# A nanobody against a DUF2513 protein, mutation by mutation

The starting design was a 125-residue nanobody set against a DUF2513 domain-containing protein from Bacillota, with CDR3 lying along one of the target's strands. Every structure here was predicted, and every verdict on binding was computed from those models rather than measured.

Target sequence: MKLNPDCIRDILLAVEENTGYRKELQISRALPLPEQLQKYDFETVAYHAKQCIMAGLLVKGHPFLRVEIPIADLTPAGHDFLANIRADTNWNRVKQKAKSVGSESLSILIQIASQVITSMLTQLHGF

Starting nanobody: QVQLVESGGGSVQAGGSLRLSCVASGDTSSIIILGWFRQAPGKEREGVAALRVRDGSKYYADSVKGRFTVSLDNAKNTVYLQMNSLKPEDTALYYCAALAAPRGPSGSFILLMYWGQGTQVTVSA

Predicted starting complex, target first:
Amino acid sequence: MKLNPDCIRDILLAVEENTGYRKELQISRALPLPEQLQKYDFETVAYHAKQCIMAGLLVKGHPFLRVEIPIADLTPAGHDFLANIRADTNWNRVKQKAKSVGSESLSILIQIASQVITSMLTQLHGF
Amino acid sequence: QVQLVESGGGSVQAGGSLRLSCVASGDTSSIIILGWFRQAPGKEREGVAALRVRDGSKYYADSVKGRFTVSLDNAKNTVYLQMNSLKPEDTALYYCAALAAPRGPSGSFILLMYWGQGTQVTVSA
């Protein structure tokens, strides 16, 4: 499946909102998706959630019976990436830079997100 | 939010029995399944038994079928695990778990899993 960068950010936002101490998010084909994710079909969310887990952005949760995609938390790397891309202006710059280098892979998006924030902070401080 | 408190863990010899209890509180009307997981040292947490609140349907791991029984007292919001014919391989930290579908901020339902702190079960040879 082609990577949808916006689906990645929406998953991270949904996980941040719905996980905590002894609380996990369960994503199942049989039940409605979290509101942030209702614009996607289940197969799209499942694919991108697995990509986030494999990239070390999410902690895999514990499946209750037939739940396909259990998510326990964001990792520290997941929190850092989300912080860099939360604002639409930053996110739009990250996506544009990724397209200009010919790759929108998750690893490239993560790398560019850190660079965009660093560059903006340098210009704002006037140093 | 849902809170879960387990009790009834302890030490027992092989062939013995224990009964675990779990009291659910908070938004208990949102709970659709109550169940038990266990985690032995160095192993992944695994499902043991579950009960669907609406109709009382019960589910068991193959390793515990015929030995363990899950039950619910709706009036007390308490789920039980009766464990008979215990084996040393049943030694684990046992967690109560709830699958809930509370309303989110926009009024749509969100599927969440809650855990208790766990209760230790130790079965000696």

Numbering runs sequentially along each chain, without an antibody scheme. The binder's Leu111, Met113 and Trp115 made backbone hydrogen bonds to the target's Gln26, Glu24 and Arg22, respectively. Nearby, the target's loop residues Phe64 and Leu65 rested against side chains from the CDRs and framework. Each variant was built on the incumbent, the best design up to that point.

## CDR3 and CDR1 around the target strand

Swapped into the starting design, I110V boosted predicted binding. In CDR3, Ile110 had only grazed the target's Asn18 and Leu25, whereas valine packed against Asn18. Being one carbon shorter, it may have settled more easily beside that helix residue. The mutation was kept.

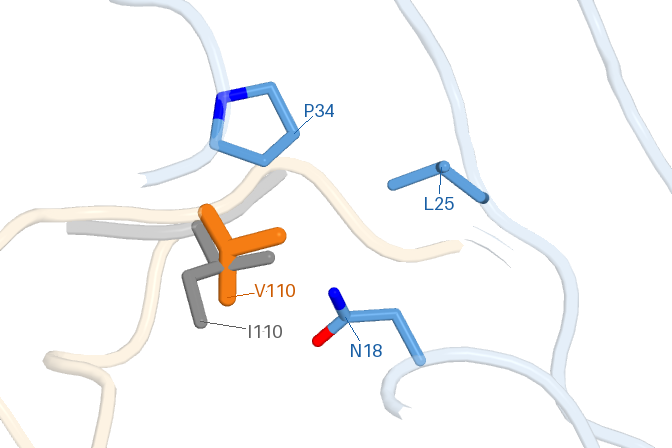
I110V beside the target's Asn18, Leu25 and Pro34, with the old side chain gray, the new one orange and target residues blue. Throughout, dashed lines are the polar contacts of just the one model drawn; the text counts only contacts that most of the models share.

Introducing I33F/L111A brought an improvement in predicted binding. In CDR1, Phe33 reached both Phe64 and Leu65 of the target, where the incumbent's isoleucine met only Phe64. Ala111 gave up packing on the target's Gln26 but retained the backbone bond and the contact with Leu31. An aromatic ring plausibly suits the hydrophobic loop, though neither mutation was tested alone. Both were carried forward.

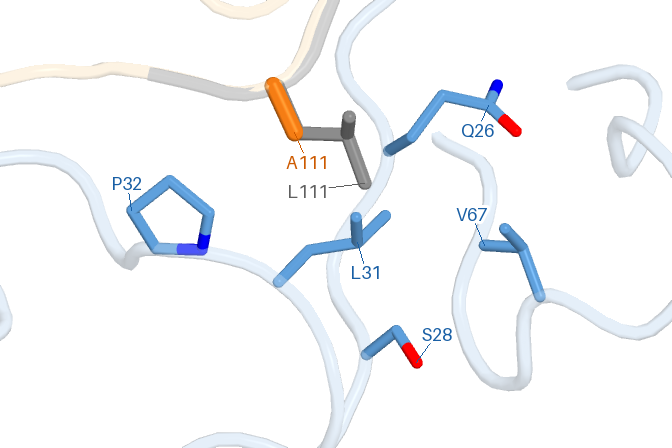
L111A near the target's Gln26, Leu31 and Pro32.

Given V110F, the variant was expected to fall far short of the incumbent. Phenylalanine touched the target's Asn18 and Pro34, as valine now did, but the binder's Leu99, Pro105 and Ser108 lost their packing on the target's Leu31, Glu17 and Glu35. The ring probably took up too much room and displaced the surrounding loop.

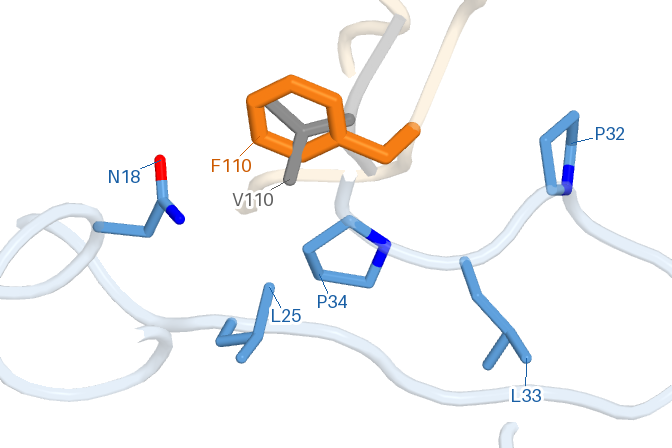
V110F among the target's Asn18, Leu25 and Pro34.

## Polar groups and hydrophobic packing across the interface

The P105H/M113Q/Y114W variant was predicted to bind more weakly than the incumbent. His105 barely reached the target's Glu17, on which proline had packed, while Trp114 met the target's Lys23 as tyrosine had. Gln113 traded packing on the target's His62 for hydrogen bonds to the backbone of His62 and Phe64, and the binder's Trp115 lost its bond to Glu24. The new bonds apparently did not cover the losses.

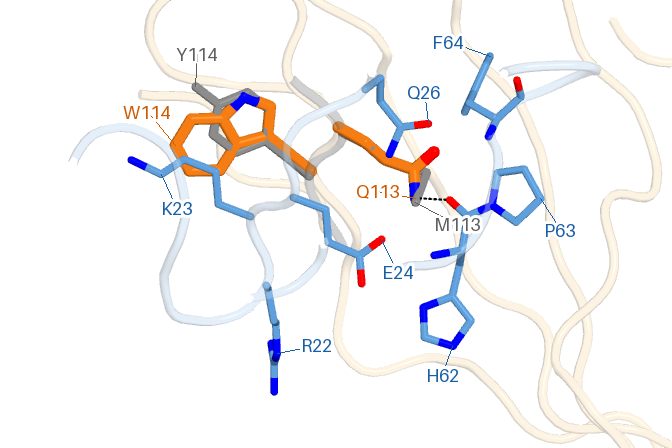
M113Q and Y114W with the target's Lys23, Glu24, His62 and Phe64.

Placed in the incumbent, F33H/S106D impaired modelled binding. His33 still lay against the target's Phe64 and Leu65, but offered them a more polar ring. Ser106 had hydrogen-bonded to the target's Glu35, and aspartate instead put one negative charge beside another. Either change could explain the decline.

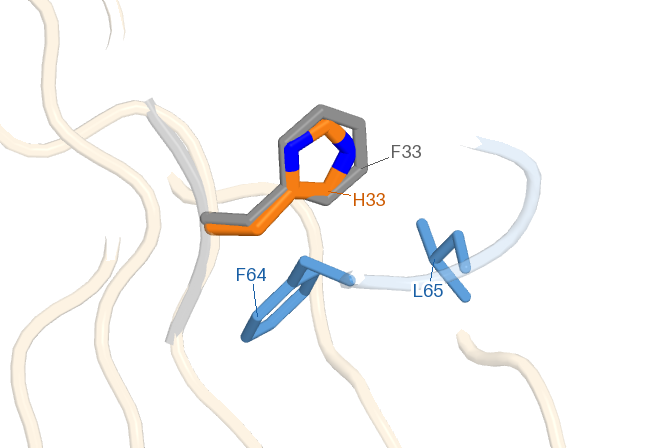
F33H against the target's Phe64 and Leu65.

With F109L/A111L/M113A came no real shift in predicted binding. The binder's Leu109 only brushed the target's Pro32, where phenylalanine had packed, and Leu111 regained Gln26. Ala113 held its backbone bond to the target's Glu24 but lost His62 and Phe64, and CDR2 also lost contacts with the target's loop. The backbone pairing may have cushioned these losses. The incumbent stayed.

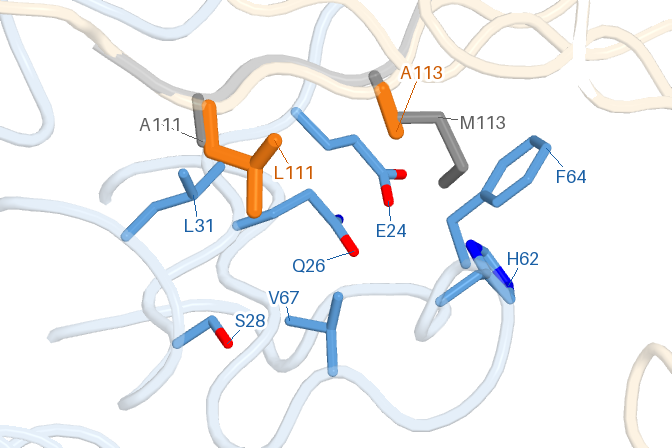
M113A and A111L near the target's Glu24, Gln26, Leu31 and Phe64.

## CDR3 beside Asn18 and Pro32

Carrying V110H, the design was expected to bind far less well than the incumbent. Histidine preserved valine's contacts with the target's Asn18 and Pro34 and added a hydrogen bond to Asn18. However, the binder's Pro105 lost the target's Glu17, and Ser106 and Ser108 stopped packing on Glu35. With phenylalanine and histidine both faring badly, and valine beating isoleucine, size seemed to matter more here than polarity.

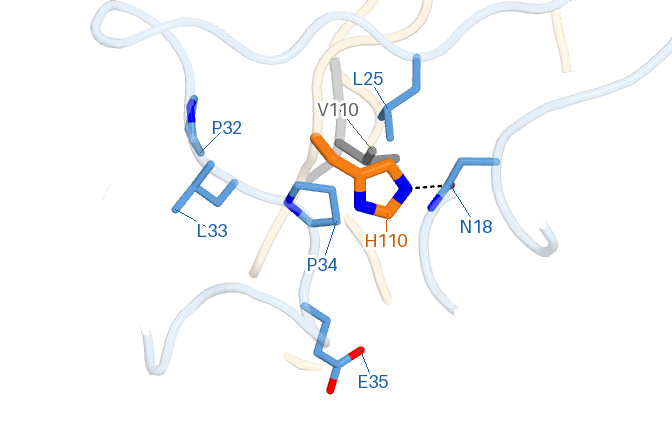
V110H beside the target's Asn18, Pro34 and Glu35.

The F109L variant was predicted to bind on par with the incumbent. Leucine packed on the target's Pro32 just as phenylalanine had, suggesting that this contact did not need an aromatic ring. The incumbent kept its place.

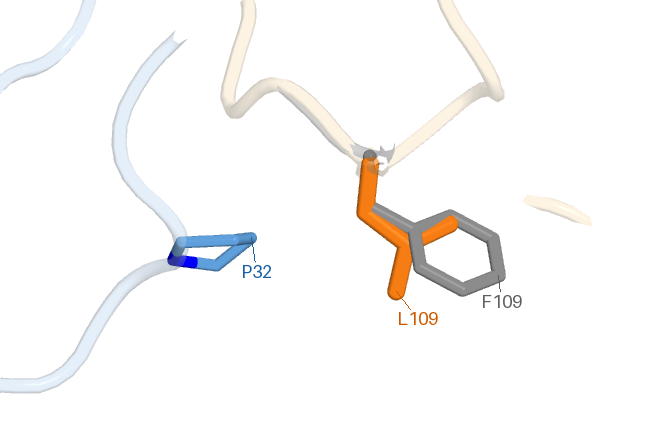
F109L next to the target's Pro32.

## Along the strand and toward the acidic residues

Added to the incumbent, L99M/M113Q weakened predicted binding. The binder's Met99 kept leucine's contacts with the target's Gln26, Leu31 and Phe64. Gln113 again exchanged packing on His62 for a hydrogen bond to its backbone, and the binder's Pro105, Ser108 and Val110 lost packing. Both glutamine variants had declined, hinting that a polar group fits poorly beside the target's Phe64, although each carried other mutations.

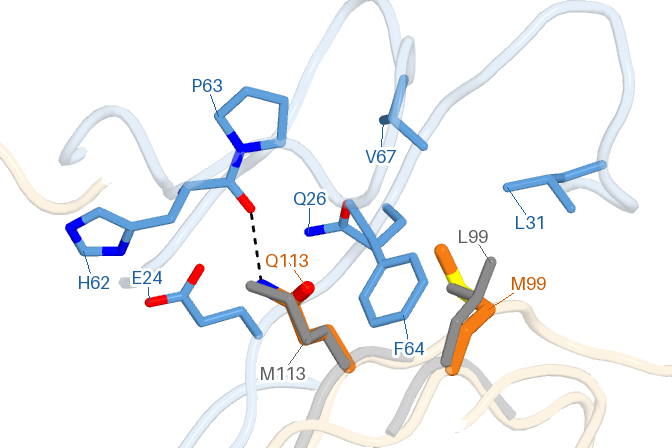
M113Q and L99M near the target's Gln26, Leu31, His62 and Phe64.

Introducing S106K/L112M led to a decline in computed binding. Lys106 formed a salt bridge with the target's Glu17 but gave up serine's hydrogen bond to Glu35. Met112 still touched the target's Asn18 and Lys23 but lost Leu25, and the binder's Trp115 lost its bond to Glu24. An exposed salt bridge competes with water, so it may have been poor compensation for the lost hydrophobic contact.

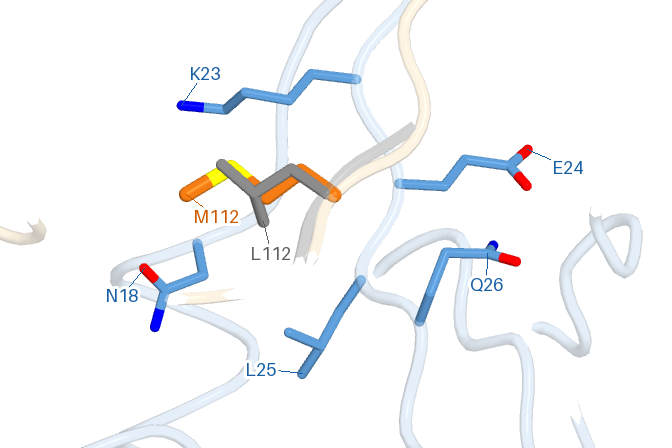
L112M with the target's Asn18, Lys23 and Leu25.

Given A101V/A111L/M113K, the variant was expected to trail the incumbent by a wide margin. The binder's Val101 grazed the target's Leu31 instead of Pro32, and Leu111 added packing on Gln26. Lys113 made a salt bridge with the target's Glu24 and a bond to the His62 backbone, but no longer packed on His62. The binder's Leu99, Ser108 and Val110 also lost contacts. Holding a charge beside the target's Phe64 may have cost more than the bridge returned.

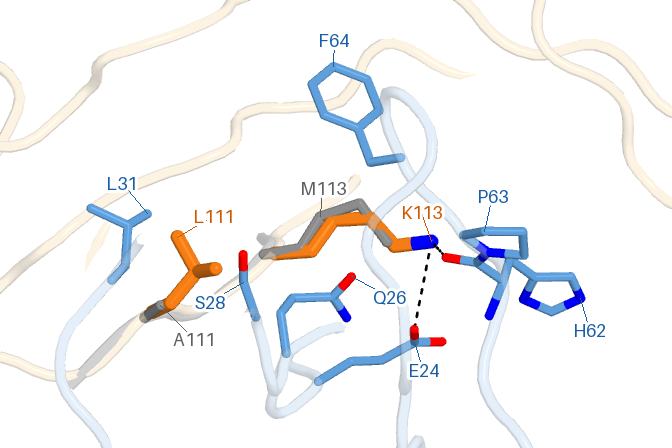
M113K and A111L near the target's Glu24, Gln26, His62 and Phe64.

The F109I/M113W variant showed far weaker predicted binding than the incumbent. The binder's Phe109 had met the target's Pro32, and Met113 had sat among Gln26, His62 and Phe64. The new complex could not be modelled with confidence, so no contacts explain the drop. Crowding by tryptophan is one possibility.

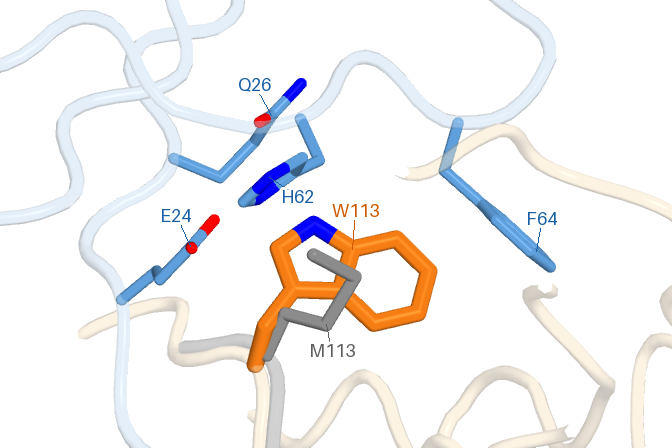
M113W with the target's Glu24, Gln26, His62 and Phe64.

Swapped into the incumbent, S106G left predicted binding essentially unchanged. Glycine lost serine's packing on the target's Glu35 but hydrogen-bonded to it through the backbone, so the serine side chain appeared dispensable. The mutation was not adopted.

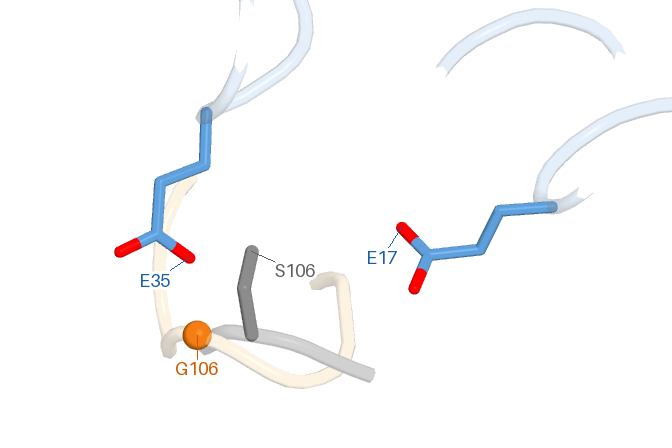
S106G near the target's Glu17 and Glu35.

## The contacts with Pro32 and Phe64

Introducing A101V/F109L/M113I gave an improvement in predicted binding. Val101 packed on the target's Pro32, which alanine had barely reached, and Leu109 maintained its own contact there. Ile113 kept the backbone bond and the packing on the target's Gln26 and Phe64, trading His62 for packing on Glu24. Beta-branched residues favor strand geometry, which may have helped it. Since F109L alone had been neutral, the gain probably involved one or both of the other mutations. All three were carried forward.

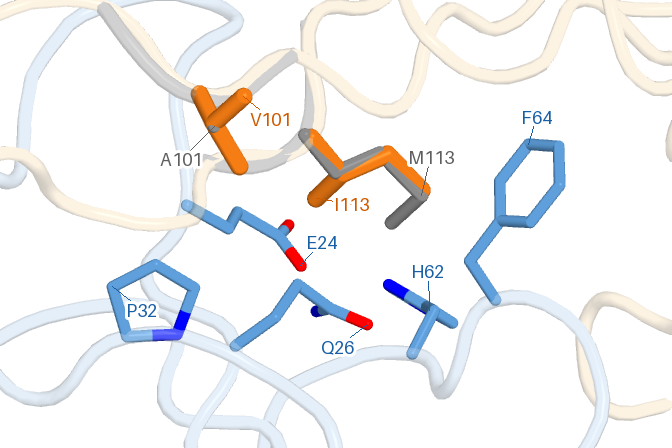
M113I and A101V with the target's Glu24, Gln26, Pro32 and Phe64.

With A98Y, the variant was expected to fall short of the new incumbent. At this CDR3 position, alanine and tyrosine alike made only glancing contact with the target's Phe64, so the contacts do not explain the decline.

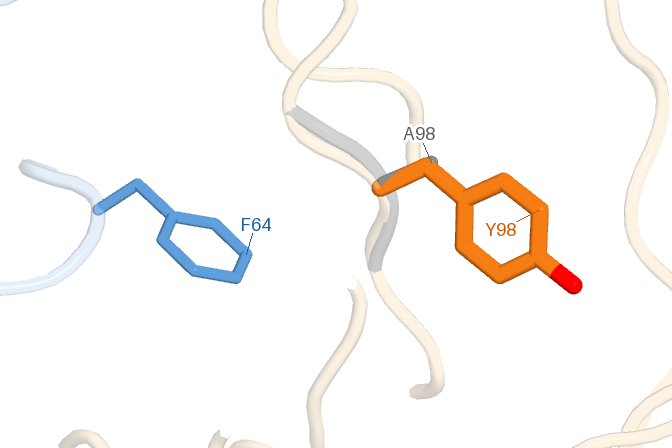
A98Y near the target's Phe64.

The A50I/L109F/A111L variant was predicted to bind more weakly than the incumbent. In CDR2, Ile50 touched the target's Phe64 and Leu65 as alanine had. Phe109 only skimmed the target's Pro32, where leucine had packed, and Leu111 regained Gln26. Meanwhile the binder's Tyr59 lost Leu65, and Leu99 lost Gln26 and Leu31. The larger side chains may have pushed their neighbors away from the target.

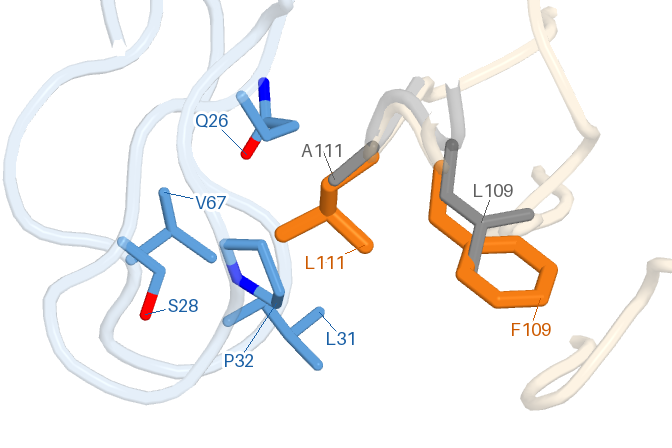
A111L and L109F near the target's Gln26, Leu31 and Pro32.

## What this target wants from a binder

The best design overall combined I33F/A101V/F109L/I110V/L111A/M113I. It was predicted to bind far better than the starting nanobody, and its interface was modelled with confidence.

Final nanobody: QVQLVESGGGSVQAGGSLRLSCVASGDTSSIIFLGWFRQAPGKEREGVAALRVRDGSKYYADSVKGRFTVSLDNAKNTVYLQMNSLKPEDTALYYCAALAVPRGPSGSLVALIYWGQGTQVTVSA

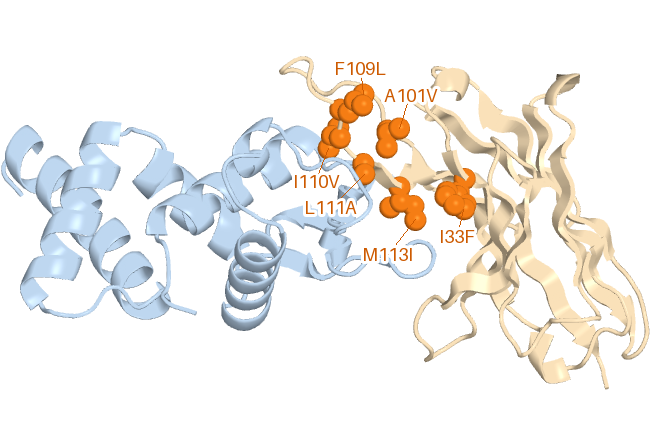
The final complex, with the target pale blue, the binder pale orange and the side chains that differ from the start shown as orange spheres.

The predictions favor a binder that pairs its backbone with the target's Gln26, Glu24 and Arg22, here through positions 111, 113 and 115, and surrounds the target's Phe64 and Leu65 with nonpolar surface. In the best design, that surface included the binder's Phe33, Phe37, Ala50, Tyr59, Ala97, Leu99 and Ile113.

The clearest preference was for a small side chain at binder position 110, with valine facing the target's Asn18 and Pro34. Leucine and phenylalanine both served at 109, as did serine and glycine at 106. Evidence from combined mutations leaned toward phenylalanine at 33, valine at 101, alanine at 111, leucine at 112 and isoleucine at 113.

The predictions argue against rings at binder position 110 and tyrosine at 98. More tentatively, they disfavor charges at 106 and glutamine, lysine or tryptophan at 113. New hydrogen bonds and salt bridges repeatedly appeared in variants with weaker predicted binding, so compact hydrophobic side chains that leave their neighbors' packing intact look like the better choice.